# Reading a minibinder's interface with an acyl carrier protein

Target, an acyl carrier protein from Rhodospirillales: MAFRASIKQFLVEEFMPDVSMGQIEDDFDLIANGVIDSLGLLKVIAWLESRHELSIDVMDMVPENFSSVGAINAYLNRAKQLTAA

Starting minibinder: PNPYVGVIIMFAYKRISAFLSNGPTKEDLIFLQAAIDNALDAIDILDKGENEEEAMKEVLKKEKEFSKKFSKHRKKYFLRQKKKRNQ

Predicted structure:
Amino acid sequence: MAFRASIKQFLVEEFMPDVSMGQIEDDFDLIANGVIDSLGLLKVIAWLESRHELSIDVMDMVPENFSSVGAINAYLNRAKQLTAA
Amino acid sequence: PNPYVGVIIMFAYKRISAFLSNGPTKEDLIFLQAAIDNALDAIDILDKGENEEEAMKEVLKKEKEFSKKFSKHRKKYFLRQKKKRNQ
């Protein structure tokens, strides 16, 4: 549940380096507004897999899971719970 | 077929669909065109790649170059969209 700050920091560092992470609201649509395009999504996924030691199923790579910081945070919590057994 | 190809197409579709509602400038259209071209190139790399790991490295390199070129426009568009949302 504490991943929002690191997600926002990654997004500004990789895609919008002159924007502060505080300007990204949890529910702002990153995909519709071009913060994450198709290839940016693959970069985000690669980063999440490395940072959290996850293997993200392609079937989970849908807009509902990746369209906002809040959505990504919720997905991470679900994915880490499944691996933490 | 490479499973990431479908992912690239689905997310490009979402981006294009959202674009039509914004009253875009010429610069916004150039940005969208570049994003689509980049997605098409990535599909070719992934479809033609005999080594999946090397193909993905090439795709991520293209994303890095795209972001360097368009980061200022992406910021401008982000701030403009954020302002609209707050009205």

The target site combines hydrophobic side chains, including Leu39, Leu41, Leu42 and Met61, with loops carrying Asp18, Asn33, Asp37 and Ser38. The binder meets it mainly through helices 1 and 3. All complexes here are modelled, and the binding outcomes are computed from them rather than measured.

Every mutation is in the binder. Each mutant is compared with the baseline, the best design so far.

## Along the target's loops and leucines

Assume alanine 42 to tyrosine and lysine 75 to asparagine are introduced. Is binding predicted to drop?

Result: Yes, sharply, and no reliable complex emerges. In the baseline, Ala42 touches target Leu39, and Lys75 lies along target Asp18 and Val19. Tyrosine may be too bulky or asparagine too short; the pair cannot distinguish these.

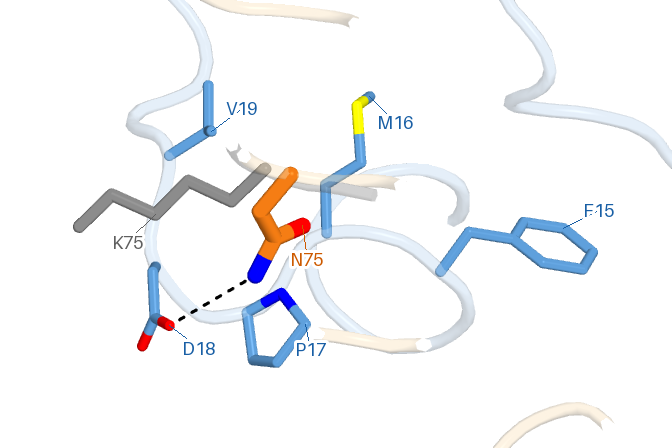
Lysine 75 to asparagine near target Asp18 and Val19, with the old side chain gray, the new one orange and the target blue. Each close-up shows one of several predicted models, with close polar atoms joined by dashes; some don't hold up in repeat predictions, and the text doesn't count them.

Is predicted binding preserved with phenylalanine 11 to threonine and phenylalanine 19 to methionine?

Result: Preserved and improved, making this the baseline. Thr11 keeps target Ile31 and Leu41 and adds Ser38, giving up the ring's contacts with target Met61, Val62, Pro63 and Phe66. Binder Val7 now reaches target Leu41. A smaller residue may seat helix 1 better, though position 19, without lasting target contact in either form, could also contribute.

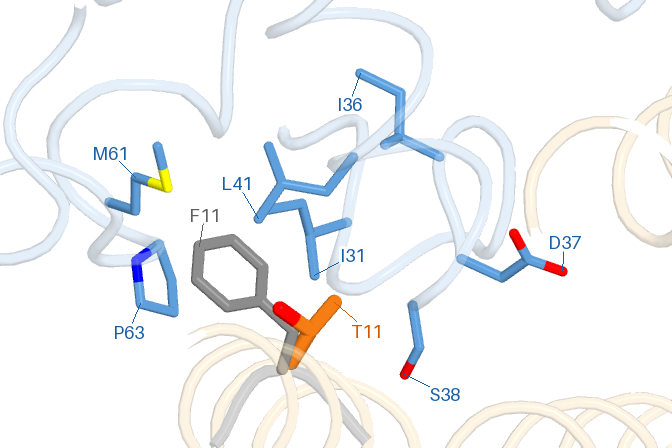
Phenylalanine 11 to threonine among target Ile31, Ser38 and Leu41.

Do methionine 56 to glutamine and phenylalanine 66 to leucine bring about stronger predicted binding?

Result: No, it weakens. Met56 rests on target Leu42, a contact that polar glutamine loses. Position 66 only grazes target Asp37 either way. Backbone hydrogen bonds from binder Ile8 and Ala12 to target Ser38 also disappear, suggesting a shift in helix 1.

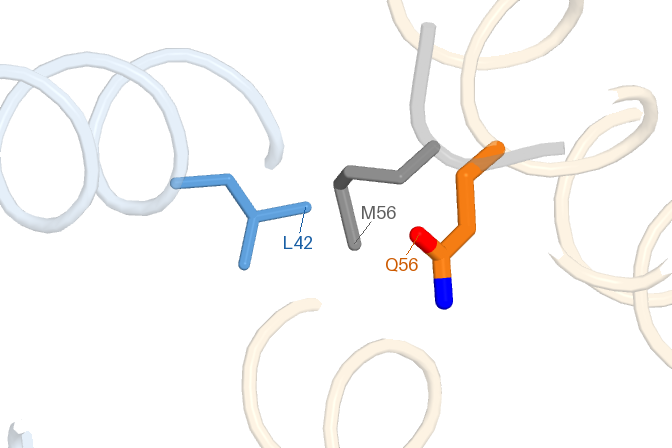
Methionine 56 to glutamine beside target Leu42.

Assume isoleucine 8 to methionine and arginine 85 to methionine are made. Is binding predicted to drop?

Result: No, it stays about level, and the baseline stands. Met8 keeps target Ser38 and Leu42 and adds Leu39. Met85 still touches target Phe28 but loses the salt bridges to target Glu25 and Asp27. Either both changes matter little or they offset each other.

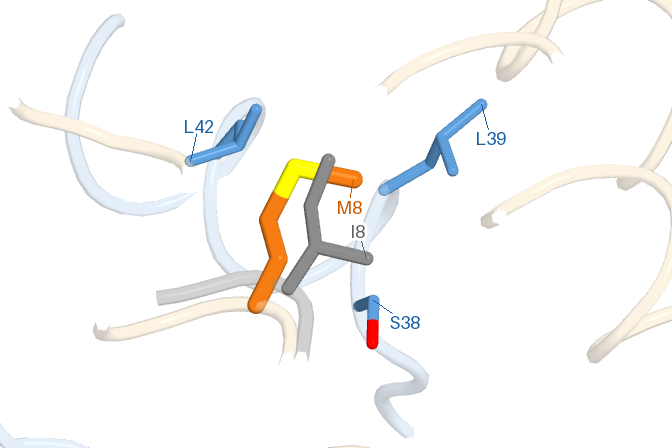
Isoleucine 8 to methionine near target Ser38, Leu39 and Leu42.

Is predicted binding preserved with leucine 60 to tyrosine and glutamine 81 to leucine?

Result: No, it is greatly reduced. Tyr60 retains leucine's contacts with target Leu42 and Lys43. Leu81 loses target Phe28 and cannot make glutamine's hydrogen bond to target Asn33. That lost bond is a plausible cause, but so is tyrosine's bulk.

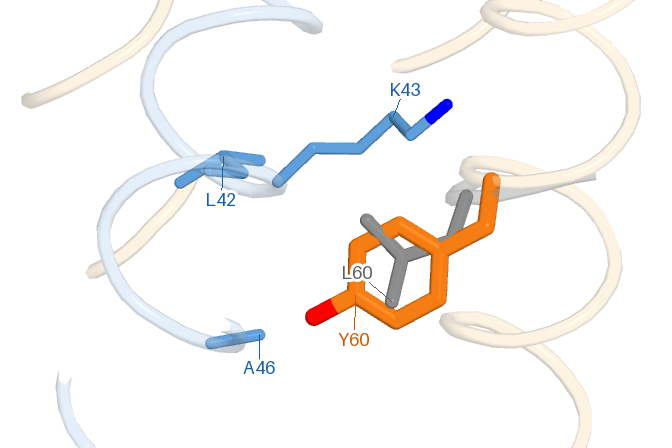
Leucine 60 to tyrosine near target Leu42, Lys43 and Ala46.

## Around target Ala32 to Val35

Does arginine 74 to tyrosine bring about stronger predicted binding?

Result: No, it weakens greatly, with no dependable binding mode. Arg74 hydrogen-bonds to the backbone of target Phe15, Gly34 and Val35. A rigid, neutral ring probably cannot replace a flexible, positive side chain among these backbone groups.

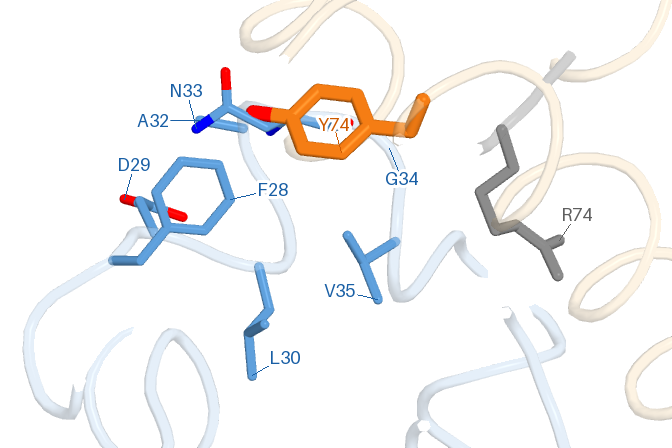
Arginine 74 to tyrosine, overlaid on the baseline pose, near target Asn33, Gly34 and Val35.

Assume alanine 18 to phenylalanine is introduced. Is binding predicted to drop?

Result: Yes, steeply, and the binder finds no convincing placement. Ala18 sits against target Ala32. Such a close approach of two small residues probably leaves no room for a ring.

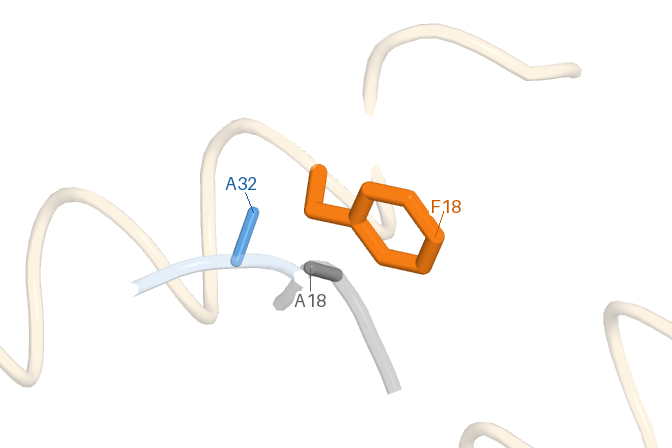
Alanine 18 to phenylalanine beside target Ala32.

Is predicted binding preserved with alanine 42 to serine and arginine 74 to methionine?

Result: No, it falls a long way, and the modelled complex is unreliable. Methionine is flexible but lacks arginine's charge and its hydrogen-bond donors for the target backbone. Serine also puts a polar group where alanine meets target Leu39, so either mutation could be responsible.

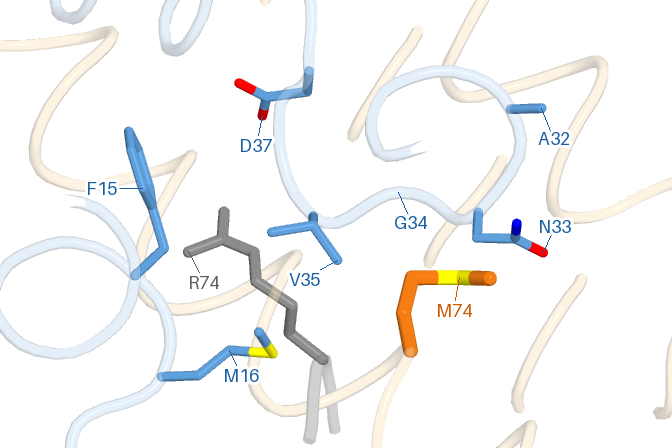
Arginine 74 to methionine, overlaid on the baseline pose, near target Phe15, Gly34 and Val35.

## Around target Asp37 and the neighbouring helix

Do methionine 56 to leucine and glutamate 63 to isoleucine bring about stronger predicted binding?

Result: No, it weakens. Leucine, although hydrophobic, loses target Leu42, perhaps because it has less reach than methionine. Ile63 keeps only target Leu39, dropping target Phe15, Gly40 and the salt bridge to Lys43. Helix 1 again loses its backbone hydrogen bonds to target Ser38.

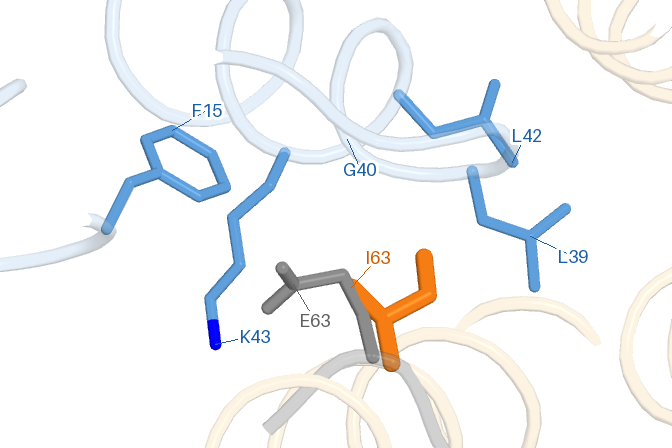
Glutamate 63 to isoleucine near target Phe15, Leu39 and Lys43.

Assume arginine 15 to methionine and lysine 64 to arginine are made. Is binding predicted to drop?

Result: No, it is predicted to rise, and this mutant becomes the baseline. Met15 gives up a hydrogen bond to the backbone of target Ala32, keeps target Gly34 and adds Ile31 and Asp37. Position 64 hardly meets target Lys43 in either form. Better packing at 15 is the likelier explanation, though it is not tested alone.

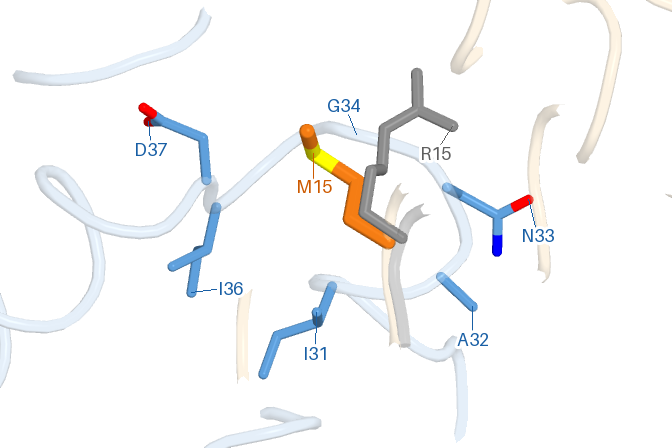
Arginine 15 to methionine near target Ile31, Gly34 and Asp37.

Is predicted binding preserved with methionine 56 to tryptophan and arginine 74 to proline?

Result: No, it is severely reduced, with no trustworthy pose. Proline cannot supply Arg74's hydrogen bonds or its salt bridge to target Asp37, and it may distort helix 3. Tryptophan could also crowd target Leu42.

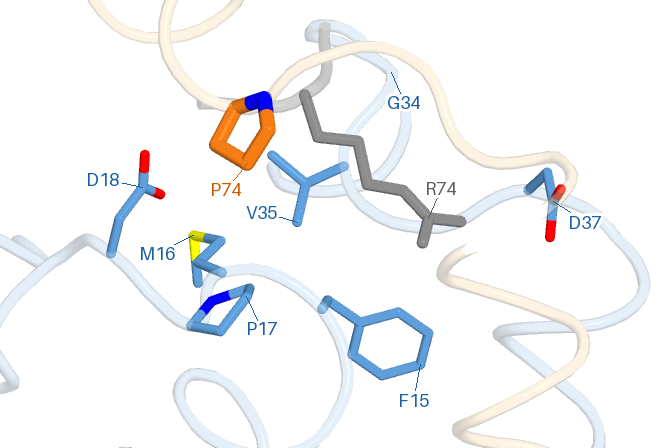
Arginine 74 to proline near target Gly34, Val35 and Asp37.

Do proline 3 to tyrosine and lysine 75 to arginine bring about stronger predicted binding?

Result: No, it roughly matches the baseline, which is kept. Tyr3 touches target Val58 as proline does. Arg75 keeps target Val19 and adds Asp18, remaining long and positive beside that acidic residue.

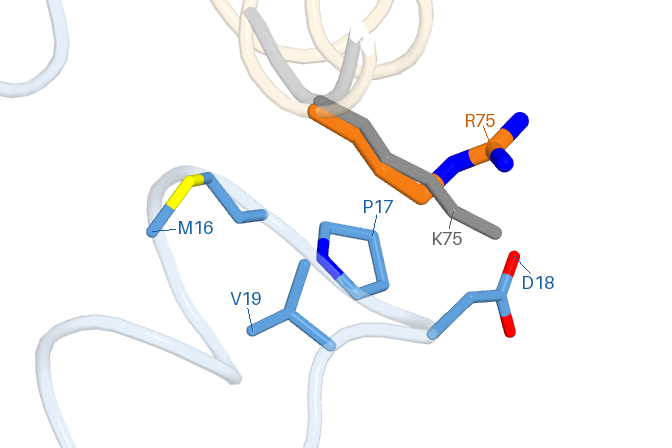
Lysine 75 to arginine near target Asp18 and Val19.

Assume glutamate 63 to glycine and serine 67 to alanine are introduced. Is binding predicted to drop?

Result: No, it holds about level, so the baseline is unchanged. Gly63 loses the salt bridge to target Lys43 but also removes a negative charge near target Asp37, while Ala67 settles against target Phe15. These effects may cancel. Glu63 appears dispensable here, which casts more suspicion on Leu56 in the earlier pair.

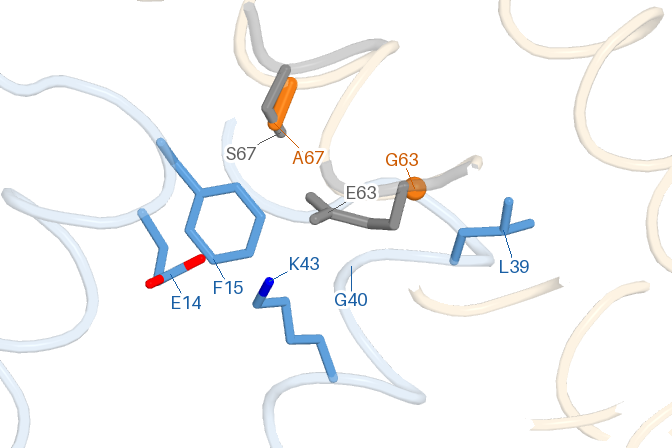
Glutamate 63 to glycine and serine 67 to alanine near target Phe15, Leu39 and Lys43.

## Where helix 3 meets the target's loops

Is predicted binding preserved with arginine 74 to lysine?

Result: Preserved and improved, giving a new baseline. Lysine retains the salt bridge to target Asp37 and the hydrogen bond to target Val35's backbone. It loses the bond to target Gly34 and trades target Phe15 for Met16. Target Ser38 now hydrogen-bonds to the backbone of binder Ala35 instead of Ile8. A slimmer positive group may fit this loop better.

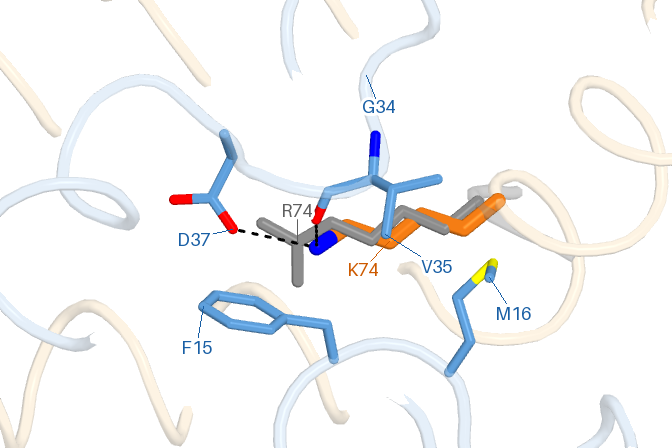
Arginine 74 to lysine near target Met16, Val35 and Asp37.

Do alanine 34 to aspartate and tyrosine 77 to histidine bring about stronger predicted binding?

Result: No, it is about the same, and neither mutation is kept. Position 34 has no persistent target contact before or after. His77 still touches target Asn33 and gains a hydrogen bond to it as binder Gln81 loses one, apparently an even exchange.

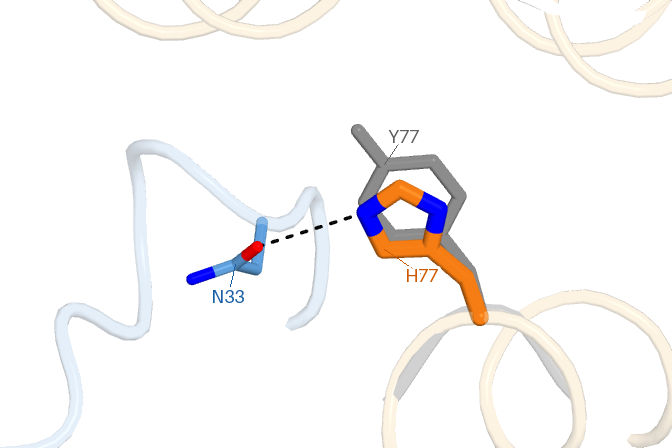
Tyrosine 77 to histidine beside target Asn33.

Assume lysine 75 to phenylalanine and glutamine 81 to leucine are made. Is binding predicted to drop?

Result: Yes, substantially. Both residues keep their packing partners, but Phe75 loses the hydrogen bond to target Asp18's backbone, and Leu81 the one to target Asn33. Both mutants containing Leu81 fare badly, suggesting that Asn33 needs a polar partner, although neither isolates the change.

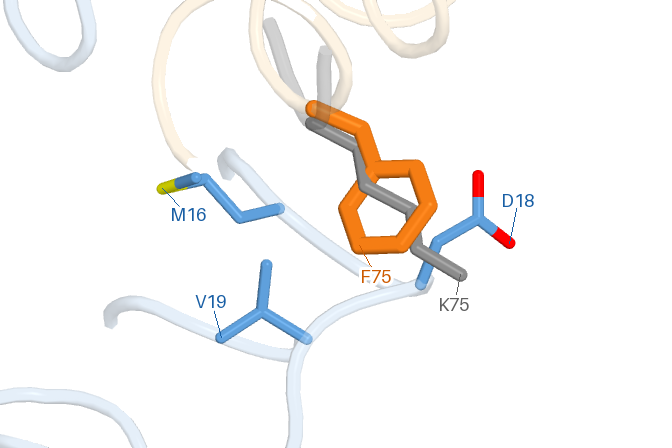
Lysine 75 to phenylalanine near target Met16, Asp18 and Val19.

## What the target wants

The best design overall carries Thr11, Met15, Met19, Arg64 and Lys74. It has a confidently modelled interface and is predicted to bind far better than the starting design.

Its sequence: PNPYVGVIIMTAYKMISAMLSNGPTKEDLIFLQAAIDNALDAIDILDKGENEEEAMKEVLKKEREFSKKFSKHKKKYFLRQKKKRNQ

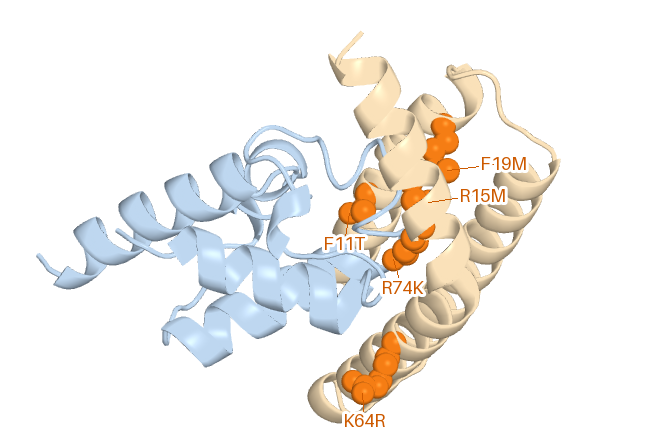
The final complex, with the target pale blue, the binder pale orange and side chains that differ from the start as orange spheres.

The predictions favor a flexible, positive side chain at binder position 74, facing target Val35 and Asp37, with lysine ahead of arginine. They also favor keeping position 18 small against target Ala32. Only these two positions are tested singly.

Paired mutations point more tentatively to threonine at 11 near target Leu41, methionine at 15 on target Ile31, methionine at 56 on target Leu42 and alanine at 42 on target Leu39. They also suggest lysine or arginine at 75 beside target Asp18, and a hydrogen-bonding partner for target Asn33, such as Gln81. Binder Tyr4, Val7 and Phe78 supply further hydrophobic packing but are never varied.

The predictions argue against neutral residues at 74, a ring at 18, and replacing the polar contacts at 75 and 81 with purely hydrophobic ones.